Changes to a nanobody designed against human FCGBP

The target was human IgGFc-binding protein (FCGBP).

Target sequence: AECQAWGDPHYVTLDGHRFNFQGTCEYLLSAPCHGPPLGAENFTVTVANEHRGSQAVSYTRSVTLQIYNHSLTLSARWPRKLQVDGVFVTLPFQLDSLLHAHLSGADVVVTTTSGLSLAFDGDSFVRLRVPAAYAGSLCGLCGNYNQDPADDLKAVGGKPAGWQVGGAQGCGECVSKPCPSPCT

Starting nanobody, numbered sequentially along the chain like the target: EVQLLESGGGEVQPGGSLRLSCAASGFTFDWYAINWYRQAPGKQREWVSTITSGGDTYYAESVKGRFTISRDNAKNTLYLQMSSLRAEDTAVYYCARDWYDESGFDYWGQGTLVTVKP

Co-folded model of the target and the binder:
């Protein structure tokens, strides 16, 4: 299944639930929150969002995959580039037999032998594919991967800001919905 | 490559009206909020209005009730209907997707001049 975030931003979860969310913090996109299934690799995908002029909306600035004790970051600040553990690498990139990263048009695409695939277009469009082996074990903005879109935000009371993992306190509420006035 | 092209500026008397247009290309217009900004001579650029991809609209207090932002996603075009114009509305008006990015992205047009005669 595939989770997507695009534009200002729109999200579709691994279960097909659609929502908009305008937070400007760091958020958990997907992780196995109680550990991965037996034989599956642990991972964490986070996004960092930002305003790009207007206070009314945000956009995905960067996405980070943590897997195999490494951190891989894709960013709108340096499109078509990849940082591994904070250092730029040459694409195509190979980490042993564990993962491969390459360019595909505007996208940097990271694929793992565990079957994860992460793509970012250097602007706003994030795509995360997760293998069926992780079904039922996931949490974050991409939902719990149980084929029921209705419960994907239940763990945070229907509030995507509940998936904040970084950034200033309070950056999610006013920005996740336009305030009656500019967030003053 | 992202391109934004403003048009519709001109001279107008106080209390008059103008409609500005912005033709967009090089990106998926329907995905993004688009903004109007303006810059009066000797002043910093200021935000005027935003319309989100979903059509929600926002205005600076100085233009609220006088300006109307709209979009036509089929034509990839952004509009600003300005009415009850005042001398302080004199400025170069810019449409922008992304404003100011230290990594080098500025998605602005060249601007269109609006002059409201005293």
């Amino acid at each position: 299944a595939e989770c997507q975030a695009w534009g200002d931003p729109h999200y579709v979860t691994l279960d097909g639930h659609r929502f908009n969310f305008q937070g400007t913090c760091e958020y958990l996109l997907s992780a196995p929150c109680h550990g991965p299934p037996l034989g599956a690799e642990n991972f964490t995908v986070t996004v960092a969002n930002e305003h790009r002029g207007s206070q009314a909306v945000s956009y995905t600035r960067s996405v980070t995959l943590q897997i195999y004790n490494h951190s891989l970051t894709l960013s709108a600040r340096w499109p078509r580039k990849l940082q591994v553990d904070g250092v730029f690498v040459t694409l195509p990139f190979q980490l042993d037999s564990l993962l491969h990263a390459h360019l595909s048009g505007a996208d940097v695409v990271v694929t793992t032998t565990s079957g994860l695939s992460l793509a970012f277009d250097g602007d706003s469009f994030v795509r995360l594919r997760v293998p069926a082996a992780y079904a039922g074990s996931l949490c974050g903005l991409c939902g719990n991967y149980n084929q029921d879109p209705a419960d994907d935000l239940k763990a945070v009371g229907g509030k995507p800001a509940g998936w904040q993992v970084g950034g200033a306190q309070g950056c999610g509420e006013c920005v996740s919905k336009p305030c009656p006035s500019p967030c003053t | 490559e992202v391109q934004l092209l403003e048009s519709g500026g001109g001279e107008v008397q106080p209390g008059g009206s103008l409609r500005l247009s912005c033709a967009a290309s090089g990106f998926t217009f329907d995905w993004y909020a688009i903004n109007w900004y303006r810059q009066a001579p000797g002043k910093q650029r200021e935000w005027v209005s935003t319309i989100t991809s979903g059509g929600d609209t926002y205005y600076a207090e100085s233009v609220k009730g006088r300006f109307t932002i709209s979009r036509d996603n089929a034509k990839n075009t952004l509009y600003l209907q300005m009415s009850s114009l005042r001398a302080e509305d004199t400025a170069v008006y810019y449409c922008a997707r992304d404003w100011y990015d230290e990594s080098g992205f500025d998605y602005w047009g060249q601007g269109t001049l609006v002059t409201v005669k005293p």

All structures and outcomes here came from computational prediction rather than measurement, so real binding may differ.

Step 1. The binder bearing W31R was predicted to fall far short of the starting design, which served as the first template (the best design so far). In CDR1, W31 had rested against target W6 and F125 while its backbone hydrogen-bonded to that of target D8. With arginine there, the binder could not be placed reliably. A flexible, charged side chain was probably a poor substitute for a broad ring on this aromatic patch.

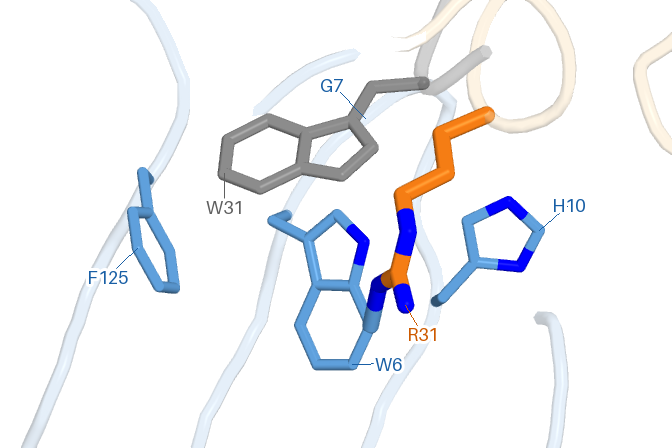
W31R beside target W6, G7, H10 and F125, with the old side chain in gray, the new one in orange and target residues in blue. Each close-up shows one of several predicted models, with close polar atoms joined by dashes; the text follows the consensus of the predictions, so the two can differ.

Step 2. Benchmarked against the template, the W99Y/D101E variant ranked about equally for predicted binding. In CDR3, Y99 kept the backbone hydrogen bond to target R52 and added one to G53, and binder Y100 settled against R52. Position 101 made no consistent contact with either side chain. Because position 99 bonded through its main chain, the size of its ring may have mattered little. Neither change was kept.

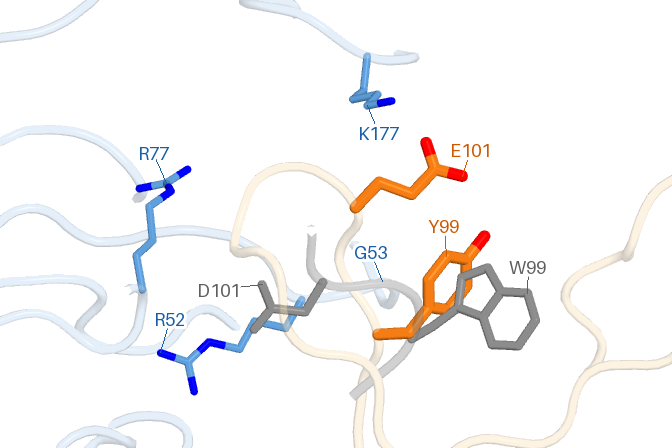
W99Y/D101E with target R52, G53, R77 and K177.

Step 3. With D98S/W99Y/S103T, predicted binding deteriorated sharply relative to the template. Binder D98 had lain against target R52, and binder S103 against target R77, but the variant gave no dependable complex to inspect. Since W99Y had been tolerated in step 2, suspicion fell on losing the acid at 98, adding a branched side chain at 103, or both.

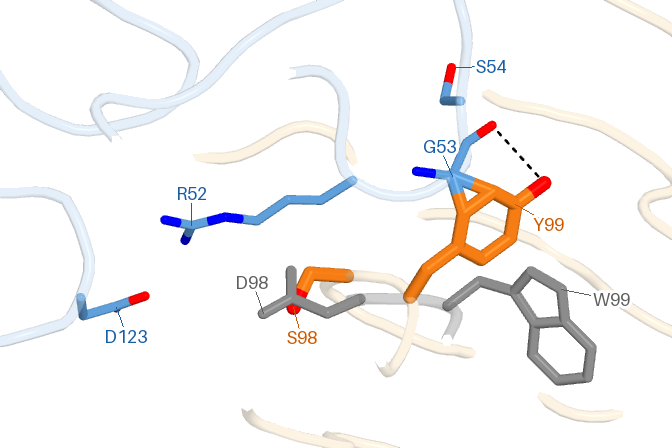
W99Y and D98S with target R52, G53, S54 and D123.

Step 4. The binder carrying N35R/D101E/F105Y underperformed the template by a wide margin in the prediction. Binder N35 had only grazed target S54, as had binder F105 with target A76, and the variant's position on the target was too uncertain to interpret. A long arginine at 35 might have crowded the target loop around S54, although that change was never tested alone.

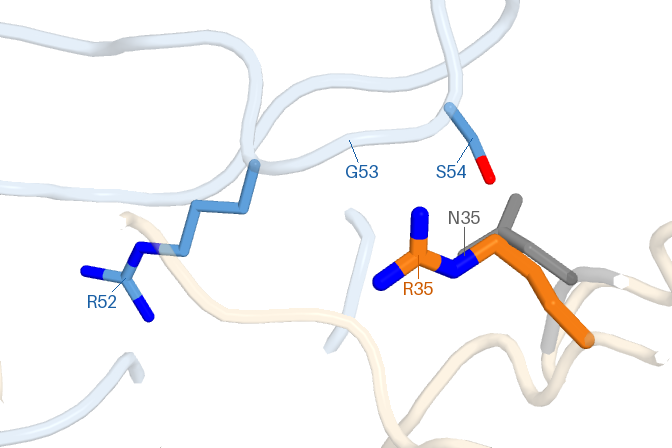
N35R with target R52, G53 and S54.

Step 5. Compared with the template, D98N/W99Y ranked lower for predicted binding. N98 still lay against target R52, Y99 made the same backbone bonds as in step 2, and binder Y100 gained packing and a hydrogen bond with R52. The comparison with step 2 pointed to D98N. A negative charge beside target R52 seemed worth having, even though it also sat near the negative target D123.

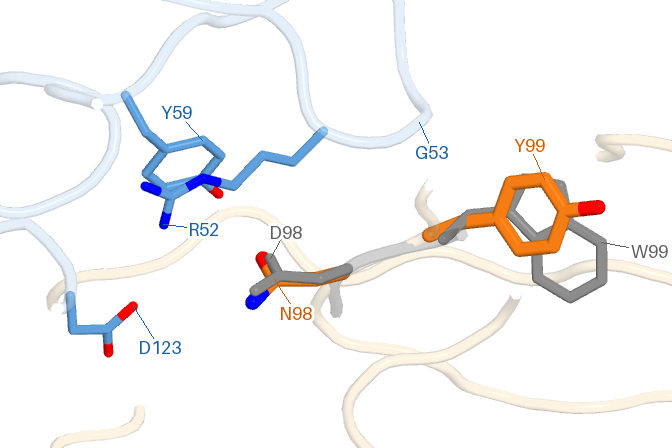
D98N/W99Y with target R52, G53, Y59 and D123.

Step 6. Next came G54E/D56K/E102Y/S103Y, and predicted binding improved slightly. In CDR2, E54 reached target H10 and hydrogen-bonded to N20, where glycine had made no lasting contact; position 56 stayed unengaged. In CDR3, Y102 newly met target R77, and Y103 spread over target A76, R77 and P79, whereas serine had reached only R77. The rings plausibly covered this loop better, but the gain could not be assigned to one change. All four entered the template.

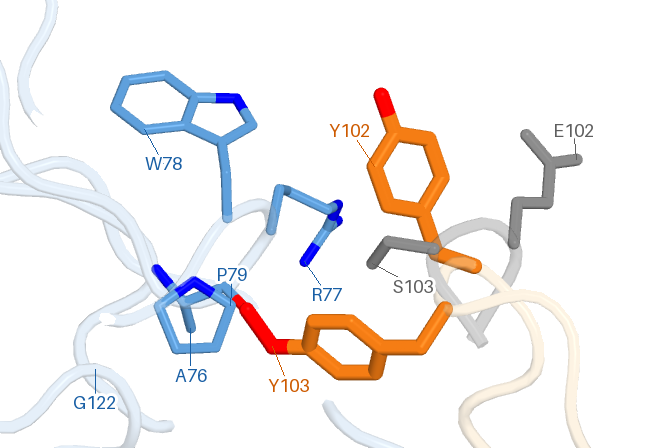
S103Y and E102Y with target A76, R77, W78, P79 and G122.

Step 7. The binder bearing E54Y/W99L/Y100R was predicted to underperform the new template. Y54 lay against target H10 and N20 and hydrogen-bonded to Q22 in place of N20. L99 kept its backbone bond to target R52 and added contact with G53. R100 gave up the tyrosine's packing against R52 and only brushed target A76 and R77. Elsewhere, binder Y32 and T50 lost their packing against target S124 and S54, respectively, while other contacts formed. Such mixed shifts did not identify a cause.

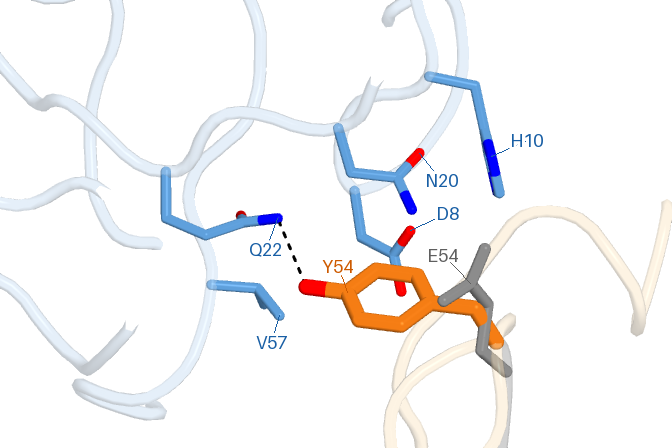
E54Y with target D8, H10, N20, Q22 and V57.

Step 8. Set against the template, Y100R alone ranked about equally for predicted binding. Like the tyrosine, R100 leaned on target R52, and it added a salt bridge to target D123. Binder D98 also formed a salt bridge with R52. These gains may have been offset by placing two arginines together, or by the packing lost from binder E54 and Y103. The template stayed as it was.

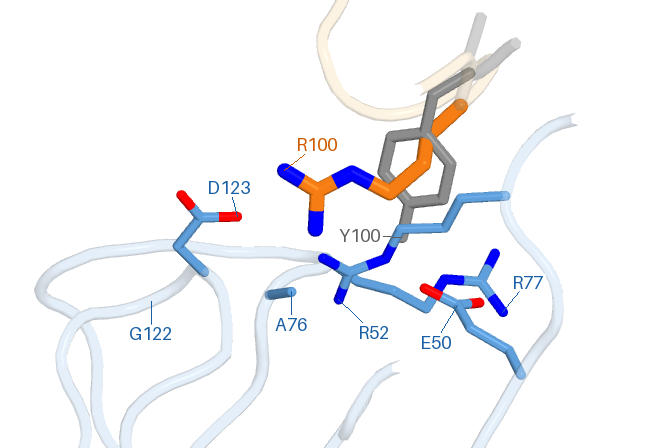
Y100R with target E50, R52, A76, R77, G122 and D123.

Step 9. With W99L/Y100R/Y103W, predicted binding remained essentially unchanged. L99 bonded to the backbone of target R52 and G53, and R100 again paired with target D123. W103 lost the tyrosine's hold on target A76, R77 and P79, while binder W47 and Y58 picked up target P180. Either the contacts at 103 were worth little or the gains compensated for them. The changes were not adopted.

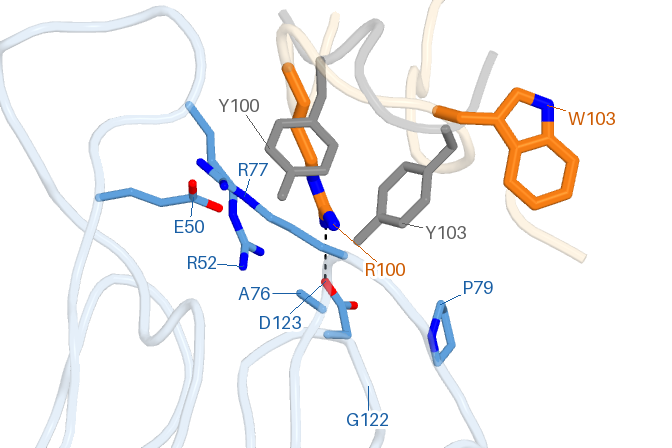
Y100R and Y103W with target R52, A76, R77, P79 and D123.

Step 10. The binder carrying A33V/E54H/Y58F performed far below the template in the prediction, and no trustworthy bound arrangement emerged. Binder A33 had sat against target V57, with its backbone hydrogen-bonded to target D8 and Y59, so a branched valine may have been too bulky there. However, the variant also replaced the glutamate that contacted target H10 and N20 and the tyrosine beside target A56, leaving the cause unresolved.

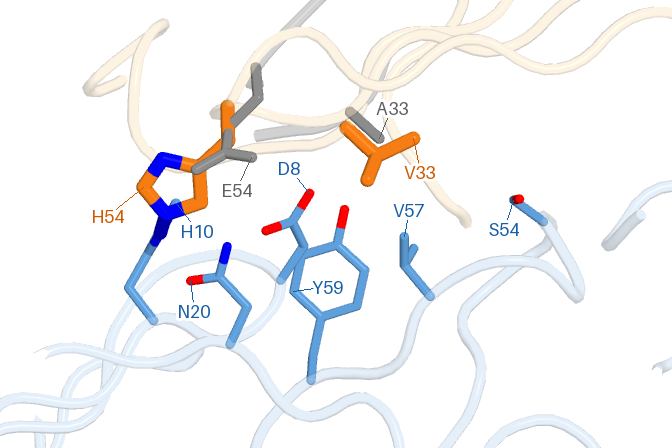
A33V and E54H with target D8, H10, N20, S54, V57 and Y59.

Step 11. Benchmarked against the template, W99L alone ranked about the same for predicted binding. Leucine preserved the backbone bond to target R52 and rested against G53. Binder E54 switched its hydrogen bond from target N20 to H10, and binder Y102 and Y103 rearranged their contacts. This supported the idea that position 99 did not need an aromatic ring. The template was left alone.

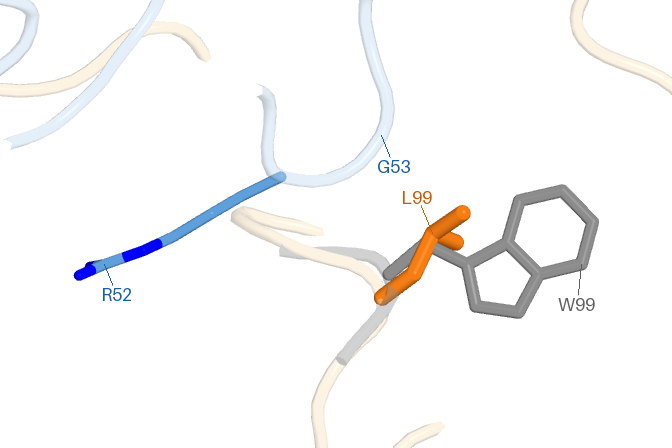
W99L with target R52 and G53.

Step 12. For W99L/Y100R/F105E/D106K, predicted binding improved relative to the template. L99 kept the backbone bond to target R52 and touched G53, while R100 stayed against R52 and formed its salt bridge with target D123. Positions 105 and 106 had no stable target contact before or after. As W99L and Y100R had each been neutral, the benefit may have come from their combination or from an effect of F105E/D106K on the shape of CDR3; the contacts did not settle it. All four changes were carried forward.

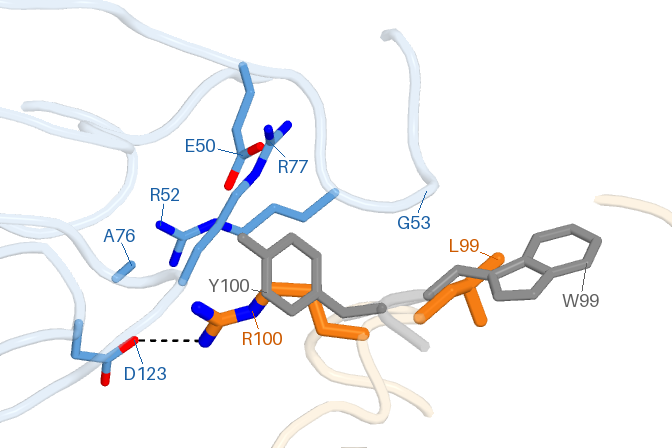
Y100R and W99L with target E50, R52, G53, A76, R77 and D123.

Step 13. The binder bearing T28R/D101E/G104D was predicted to perform much like the template. None of these positions engaged the target consistently with either side chain, which fitted the neutral result. A new contact between binder W47 and target K177 brought no evident advantage, and the variant was set aside.

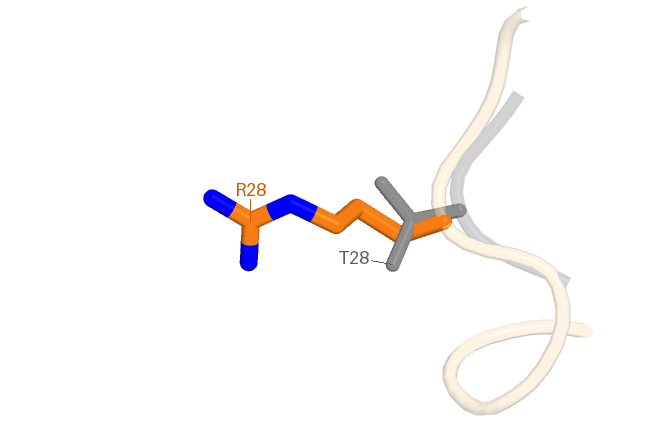
T28R, with no target residue near enough to be drawn.

Step 14. Compared with the template, the T28R/D101E/E105Y variant ranked higher for predicted binding. Neither the old nor the new residues made lasting target contacts, so the contacts did not explain the gain. The variant differed from step 13 in having tyrosine at 105 and retaining glycine at 104. That suggested an indirect benefit from E105Y, unless G104D had masked a benefit from the two shared changes. All three changes were kept.

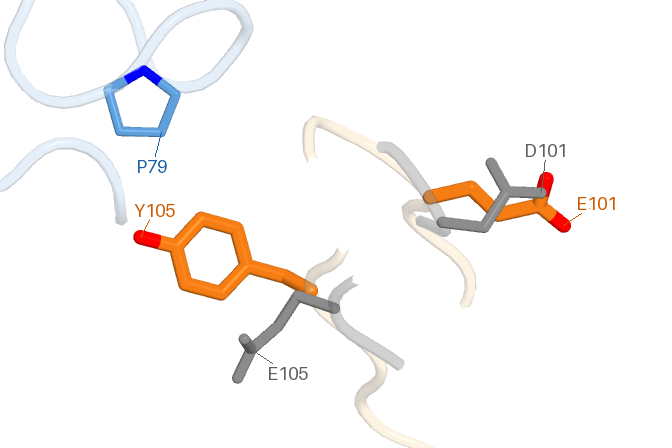
E105Y and D101E with target P79.

The design from step 14 was the best overall. It ranked far above the start for predicted binding, with moderate confidence in its modelled interface, and carried T28R/G54E/D56K/W99L/Y100R/D101E/E102Y/S103Y/F105Y/D106K.

Final sequence: EVQLLESGGGEVQPGGSLRLSCAASGFRFDWYAINWYRQAPGKQREWVSTITSEGKTYYAESVKGRFTISRDNAKNTLYLQMSSLRAEDTAVYYCARDLREYYGYKYWGQGTLVTVKP

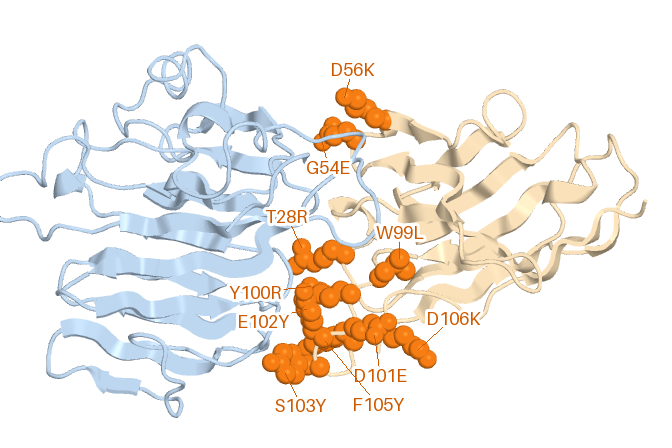
The whole final complex, with the target in pale blue, the binder in pale orange and the side chains that differ from the start as orange spheres.

Overall, the predictions favored keeping the original core of CDR1 and CDR2. That meant a large aromatic at binder 31 against target W6 and F125, a tyrosine at 32 hydrogen-bonding to target D123 and S124, and probably a small residue at 33 beside target D8, V57 and Y59. Binder T50 and S53, never varied, supplied hydrogen bonds to target S54 and to target D8 and H10, respectively. Glutamate at binder 54 fitted beside target H10.

In CDR3, they favored an acid at 98 next to target R52 and a backbone bond to R52 from position 99, where tryptophan, tyrosine and leucine were all tolerated. Position 100 accepted either tyrosine or an arginine able to reach target D123. Tyrosines at 102 and 103 covered the target's A76 to P79 loop, though as part of only a slight gain. Positions 105 and 106 appeared worth exploring despite lacking direct contacts.

The changes most clearly disfavored in the predictions were arginine at binder 31 and, by inference, loss of the charge at 98. Extra bulk at 33 or 35 and a ring at 54 also warranted caution, though each was seen only alongside other changes.